# Fitting a minibinder to the ribonuclease P protein

A helical phenylalanine offers its ring amid the many lysines and arginines of a site on the target, the ribonuclease P protein component from Sulfuriferula. The binder is a 90-residue minibinder. Every structure and outcome here is a computed prediction, and none comes from an assay.

Target sequence: MNIRYTFPRSCRLLKTDEYSSVFNFRCGKTGQYLNIYAKPNIENSSARLGIVVGKKQLRTAVARNLAKRVVRDMFRLHRNELPNLDYIVRINKPFTKDESNVVRNELILLFKKSKRCLDS

Starting binder, the initial lead: MSERERERREEARRNREALLDVILAQKYGEGGPVPPNVERAFEELVNAPPEEIEPAIARASEAANADLSEAERERRYEEMRRNVLAVSRQ

Backbone model:
């Protein structure tokens, strides 16, 4: 009943050091549209998310905003199920609104695969 | 060079590129115009061979932070160096 599907600022990676720390952990999984990286986060009570949209890969604001919205929505909806990992999702390939469901399904699979990063 | 070493270098390069995308987005905005000299220096850093990474960090920091005070340039350089070296190590 009181499950929250929110995306507060405390669940976001903000600083360069935070992104670097996740990348340095060297635990990444590759999909068709996305890469996900994850690092155990023992100092926080919940999963956190950072999103990387490269200018080369996503040249228009429409493409970047759509990609971020899809990733944030999926993180928000699954946040209470995710282990305490810091996640980075990198968008490697633009997609259209019609392709969004394929990308959402890919992200679900990548979240599942990234649970292995708890054992690294 | 073995296949495993090549894979490690490619992973480090991808991680450097992603980290630098974060830095550029924070400084210039997502998709914002990046000064050509900064763009060039960051591209060199993304693609630098291991022995050139440190000099490339210095050039990228100098290009991006030229308009800051000496104290701020030093802080930004150290932050960038620390983070880029961390993701480049293997």

## Design 1

Problem: Does the R14->Y + N83->S variant retain less affinity than the current lead?

Solution: Yes, it is predicted to retain less. On helix 1, Y14 adds hydrogen bonds to target N35 and N92. On helix 4, the shorter S83 loses packing against target T16, D17 and S20, which may outweigh that gain.

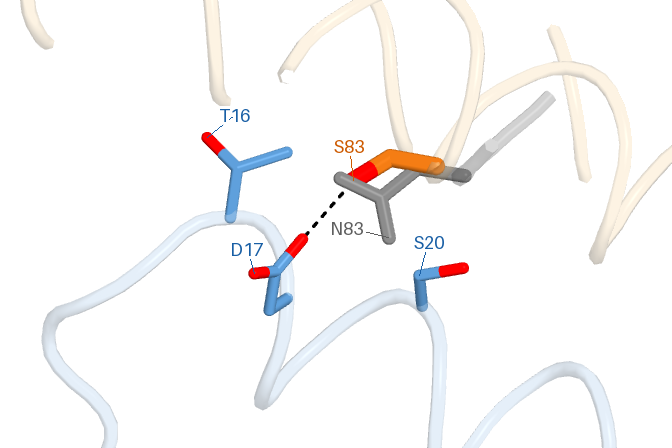
N83->S beside target T16, D17 and S20, with the old side chain gray, the new one orange and target residues blue. Here and below, any dashes link polar atoms that lie close in one sampled model; the text follows the consensus of the predictions, so the two can differ.

## Design 2

Problem: E30->F + E43->N: keep or toss?

Solution: Toss; modelled binding worsens. Loop residue F30 rests against target V53, R64 and K68 but cannot form glutamate's salt bridge to K68. On helix 2, N43 forfeits the bridge to target K56. Packing seems a poor substitute for charge pairing.

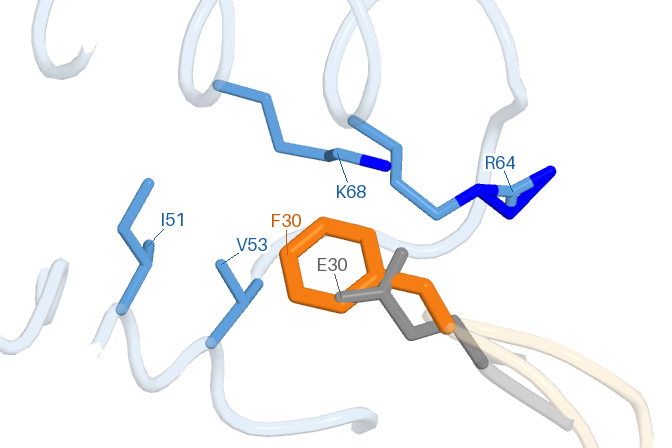
E30->F beside target V53, R64 and K68.

## Design 3

Problem: How does V22->A + E30->R affect affinity?

Solution: Predicted affinity falls sharply. On helix 1, A22 still meets target Y19, but R30 loses hold of target V53 and K68, plausibly because the lysine repels arginine.

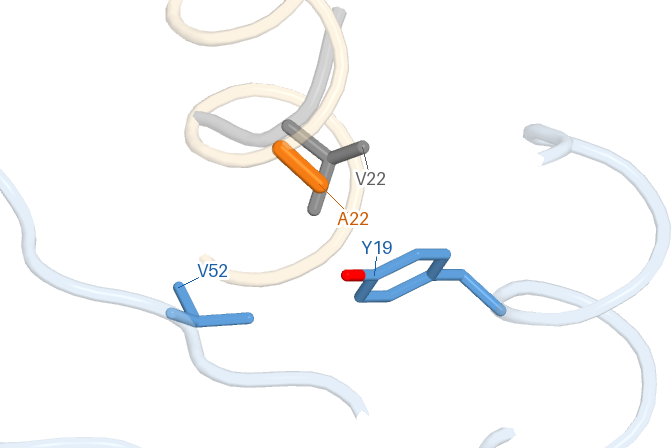
V22->A beside target Y19 and V52.

## Design 4

Problem: Does I23->T + E30->Y improve binding, or is it a liability?

Solution: It's a predicted liability. On helix 1, T23 only grazes target T16, where isoleucine fits snugly. Y30 stays against target V53 and K68 but lacks the salt bridge.

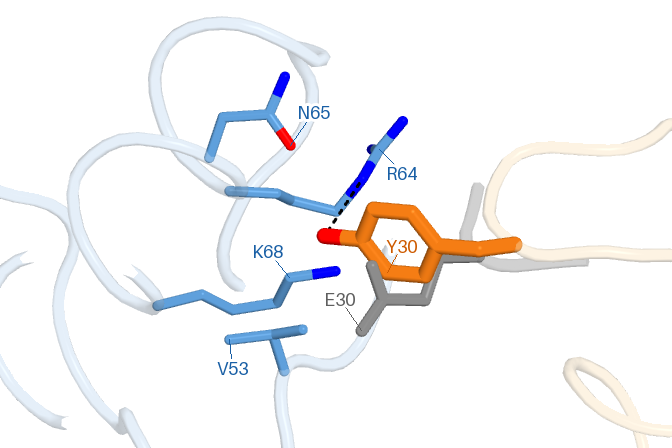
E30->Y beside target V53, R64 and K68.

## Design 5

Problem: Does I23->R leave less affinity than the current lead has?

Solution: Yes, computed affinity is lower. Arginine gives up most contact with target T16, and binder A18 and L19 lose packing too. A compact hydrophobic side chain probably suits threonine's methyl group better.

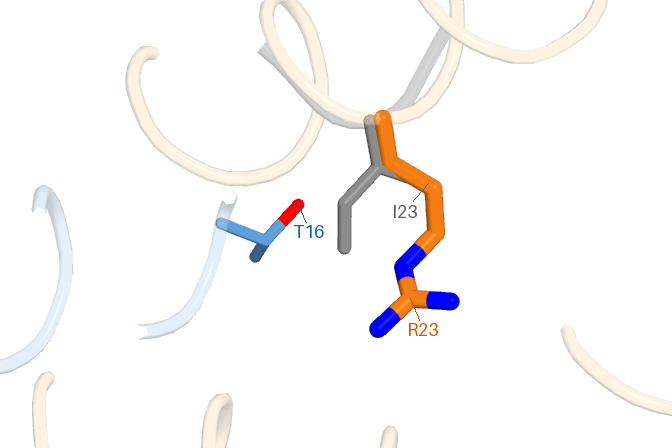
I23->R beside target T16.

## Design 6

Problem: Q26->V + S88->Y: keep or toss?

Solution: Toss; predicted binding is far worse. Valine on helix 1 cannot reproduce glutamine's hydrogen bonds to target T16 and the L14 backbone. On helix 4, Y88 loses serine's faint touch on target R26. The hydrogen bonds look the costlier loss, though neither swap is isolated.

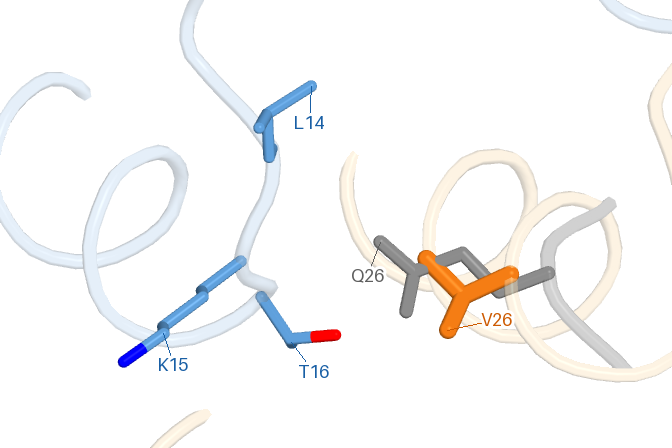
Q26->V beside target L14, K15 and T16.

## Design 7

Problem: What does N15->L + V34->D do to affinity?

Solution: Modelled affinity decreases. On helix 1, L15 loses asparagine's contact with target F23, while loop position 34 moves from near target K55 toward R9 and R12. The whole binder sits differently, obscuring each swap's role.

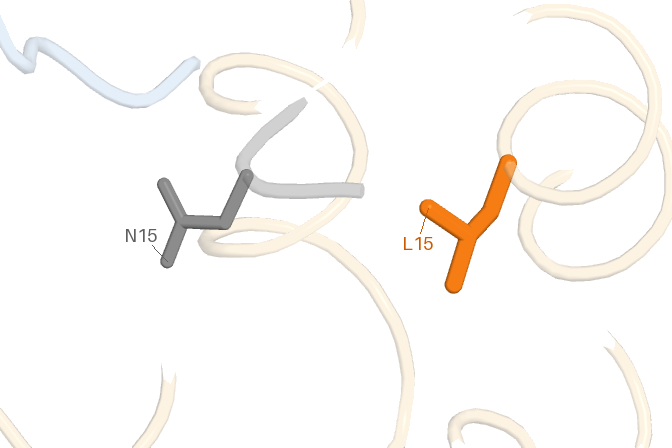
N15->L, with the old binder laid onto the new pose.

## Design 8

Problem: Does E11->A help binding or hinder it?

Solution: Neither; predicted binding is about the same. This helix 1 glutamate only brushes target R26, so alanine's lack of contact apparently costs little.

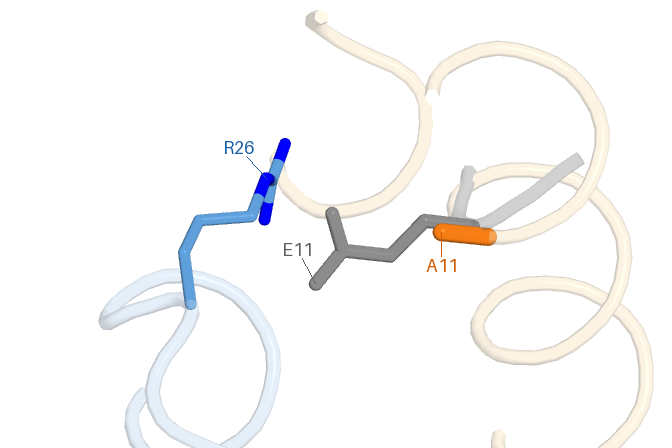
E11->A beside target R26.

## Design 9

Problem: Does the E11->Y + L19->I variant retain less affinity than the current lead?

Solution: No, it is expected to retain about the same. Y11 leans on target R26, and I19 on helix 1 adds target Y19 to leucine's contacts with T16, S20 and F23. Backbone hydrogen bonds lost at binder N83 and A86 may offset this.

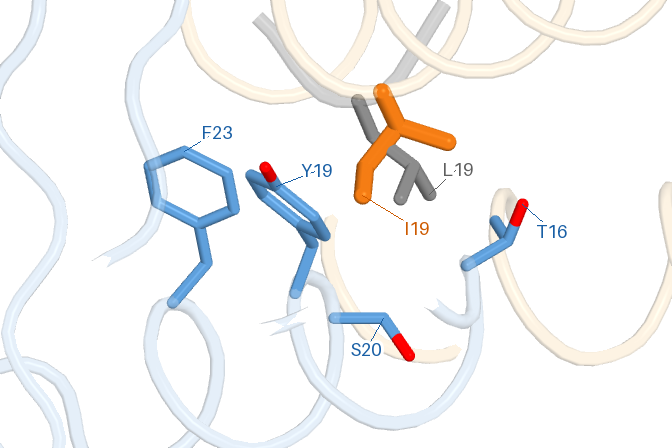
L19->I beside target T16, Y19, S20 and F23.

## Design 10

Problem: E30->G + N83->E: keep or toss?

Solution: Toss; computed binding worsens. Glycine has no side chain to reach target V53 or K68. E83 gains a hydrogen bond to target T16 but brings negative charge near target D17, probably an unfavorable pairing.

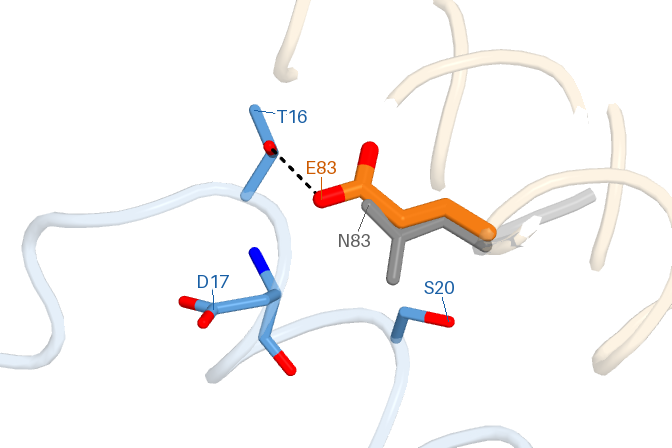
N83->E beside target T16, D17 and S20.

## Design 11

Problem: What effect does A86->Y have on affinity?

Solution: None is discernible in the prediction. Tyrosine on helix 4 lies against target S20 and N24, hydrogen bonding to the latter. The backbone bond to target R26 disappears and binder V87 leaves target F23, perhaps an even trade.

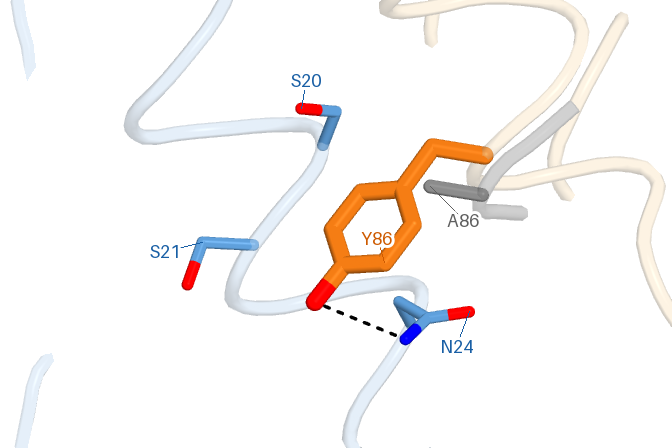
A86->Y beside target S20, S21 and N24.

## Design 12

Problem: Does L19->W + S88->E improve binding, or is it a liability?

Solution: It's a modelled liability. W19 hydrogen bonds to target S20 but abandons T16, and E88 finds no lasting partner. Binder N15 and A18 lose packing against target F23 and R90 respectively, suggesting that the bulky ring displaces helix 1.

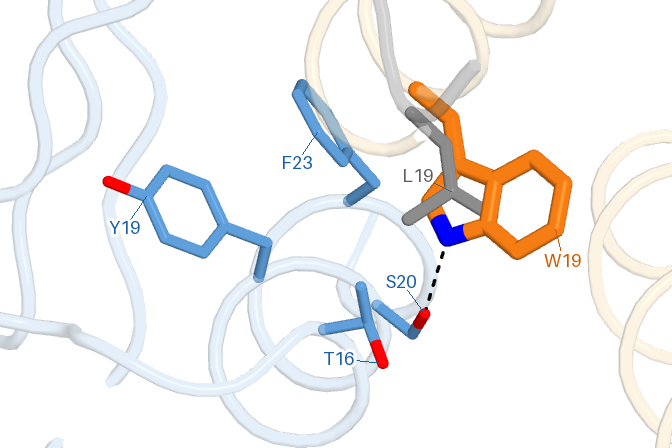
L19->W beside target T16, Y19, S20 and F23.

## Design 13

Problem: Does the R14->Q + D21->E variant retain less affinity than the current lead?

Solution: No, it is predicted to hold more, and both swaps carry forward. Q14 preserves the backbone hydrogen bond to target R90. On helix 1, the longer E21 keeps aspartate's contacts with target R90 and G54 while also reaching V52. That reach may help, though the swaps share the credit.

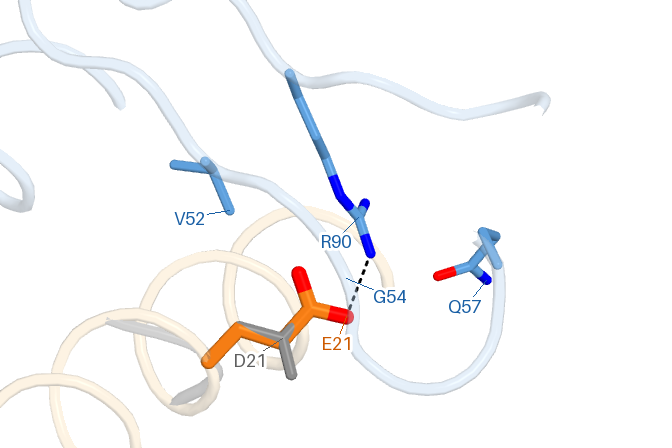
D21->E beside target V52, G54 and R90.

## Design 14

Problem: A18->M + E30->W: keep or toss?

Solution: Toss; predicted binding worsens. On helix 1, M18 adds target Y37 to alanine's contacts, but binder N15 and L19 lose packing, possibly through crowding. W30 lies against target V52 and V53, sacrificing the salt bridge to K68.

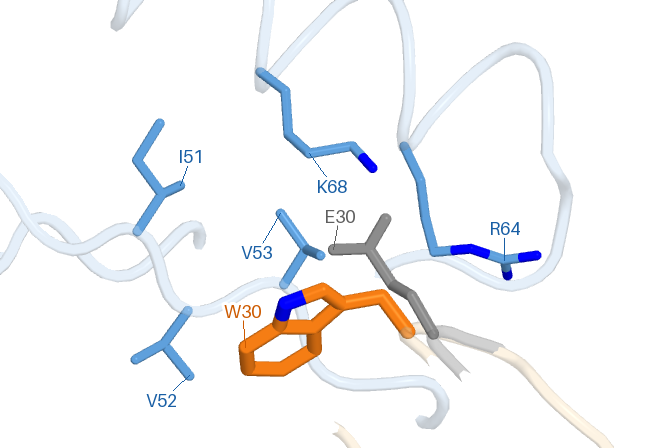
E30->W beside target V52, V53 and K68.

## Design 15

Problem: How does A86->L affect affinity?

Solution: Computed affinity increases, and L86 joins the current lead. Alanine scarcely reaches target N24 and R26, whereas leucine settles against target S20 and N24. Unlike tyrosine in the earlier lead, it adds packing without costing other contacts, which likely explains the gain.

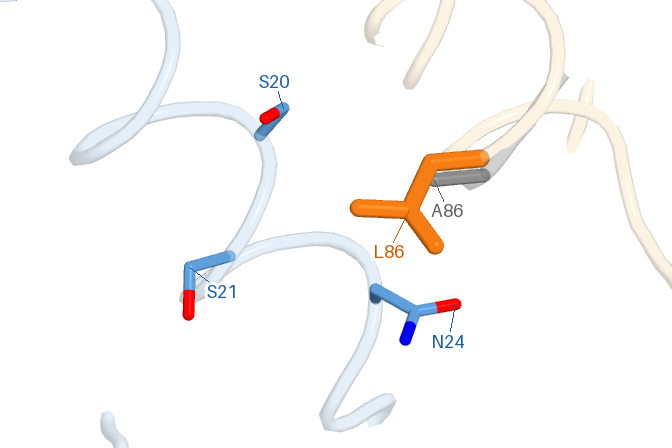
A86->L beside target S20, S21 and N24.

## Design 16

Problem: Is E11->Q + N83->S an improvement or a liability?

Solution: It's a liability for predicted binding. Q11 merely skims target Y37. S83 still hydrogen bonds to target D17 but loses asparagine's packing and its bond to target S20. Since position 11 tolerates alanine, serine is the likelier cause.

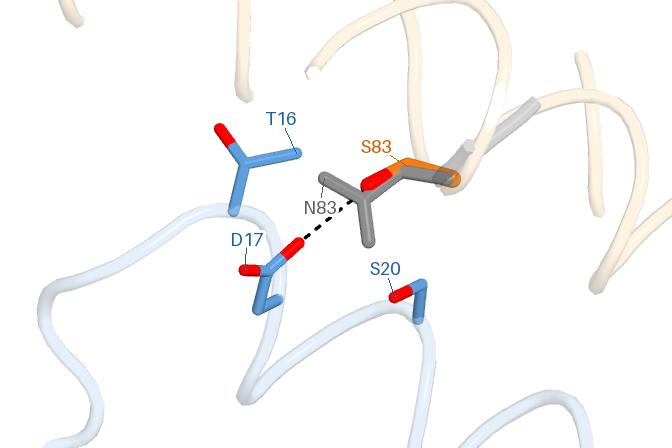
N83->S beside target T16, D17 and S20.

## Design 17

Problem: Does V22->T + N83->K leave less affinity than the current lead has?

Solution: Yes, far less is predicted. T22 keeps contact with target Y19 but is more polar. K83 gains a salt bridge to target D17, yet loses the hydrogen bond to S20, while binder L19 and Q26 lose contacts with target T16. The long lysine may unsettle this patch.

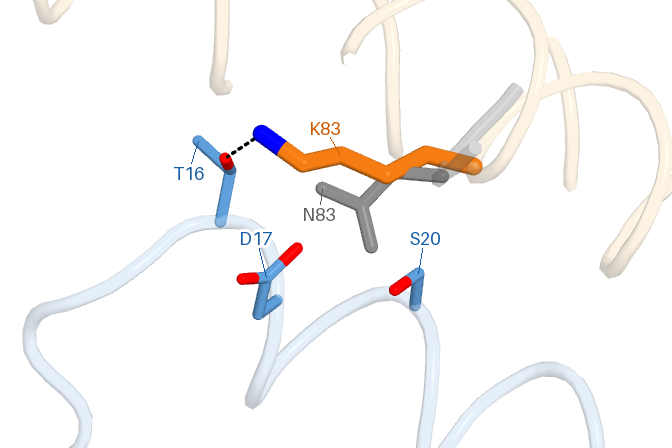
N83->K beside target T16, D17 and S20.

## Design 18

Problem: N15->G + L86->A: keep or toss?

Solution: Toss; modelled binding is much worse. A86 undoes leucine's useful packing against target S20 and N24. G15 nearly loses target F23 and may also loosen helix 1, since glycine favors a flexible backbone.

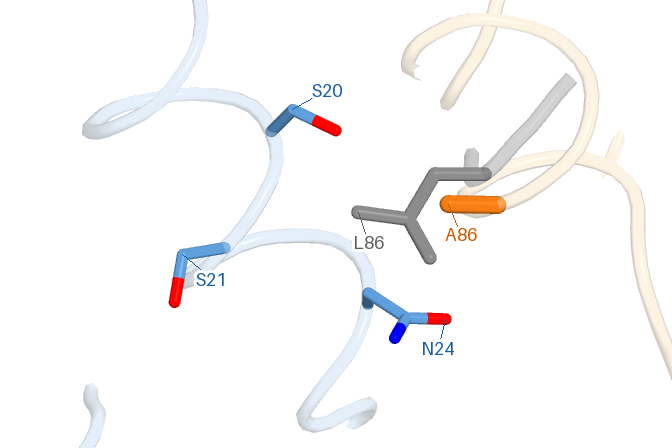
L86->A beside target S20, S21 and N24.

## Design 19

Problem: What does E30->D + R76->E do to affinity?

Solution: Predicted affinity increases, and both swaps are kept. The shorter D30 leaves target V53 but forms salt bridges with R64 as well as K68. Position 76 on helix 4 has no stable contact before or after, though its charge reversal could suit this basic target from a distance.

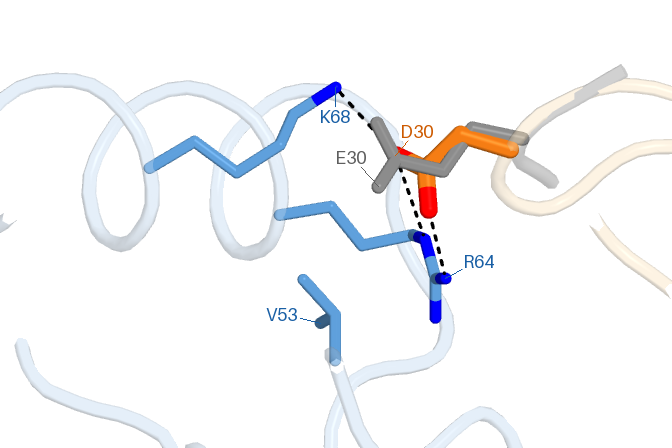
E30->D beside target V53, R64 and K68.

## What this target wants

Design 19 is the overall best, with predicted binding far better than at the start. It carries R14->Q + D21->E + E30->D + R76->E + A86->L.

Final sequence: MSERERERREEARQNREALLEVILAQKYGDGGPVPPNVERAFEELVNAPPEEIEPAIARASEAANADLSEAEREREYEEMRRNVLLVSRQ

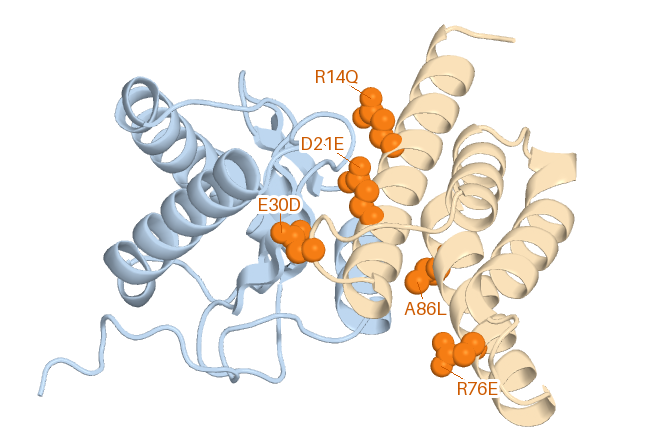
The final complex, with the target pale blue, the binder pale orange and side chains that differ from the start as orange spheres.

The predictions favor acids facing the target's basic residues: binder E17 and E21 at target R90, D30 at target R64 and K68, and E43 at target K56. They also favor neutral amides for hydrogen bonding, with Q26 at target L14 and T16, and N83 at target D17 and S20. Modestly sized side chains supply the packing: N15 and A18 against target F23, L19 and I23 against target T16, V22 against target Y19, and L86 against target S20 and N24.

They disfavor removing the acid at binder position 30, replacing N15, Q26 or N83, and putting tryptophan at 19 or arginine at 23. Apart from the arginine, these cautions come from paired swaps, so each position's share remains an inference.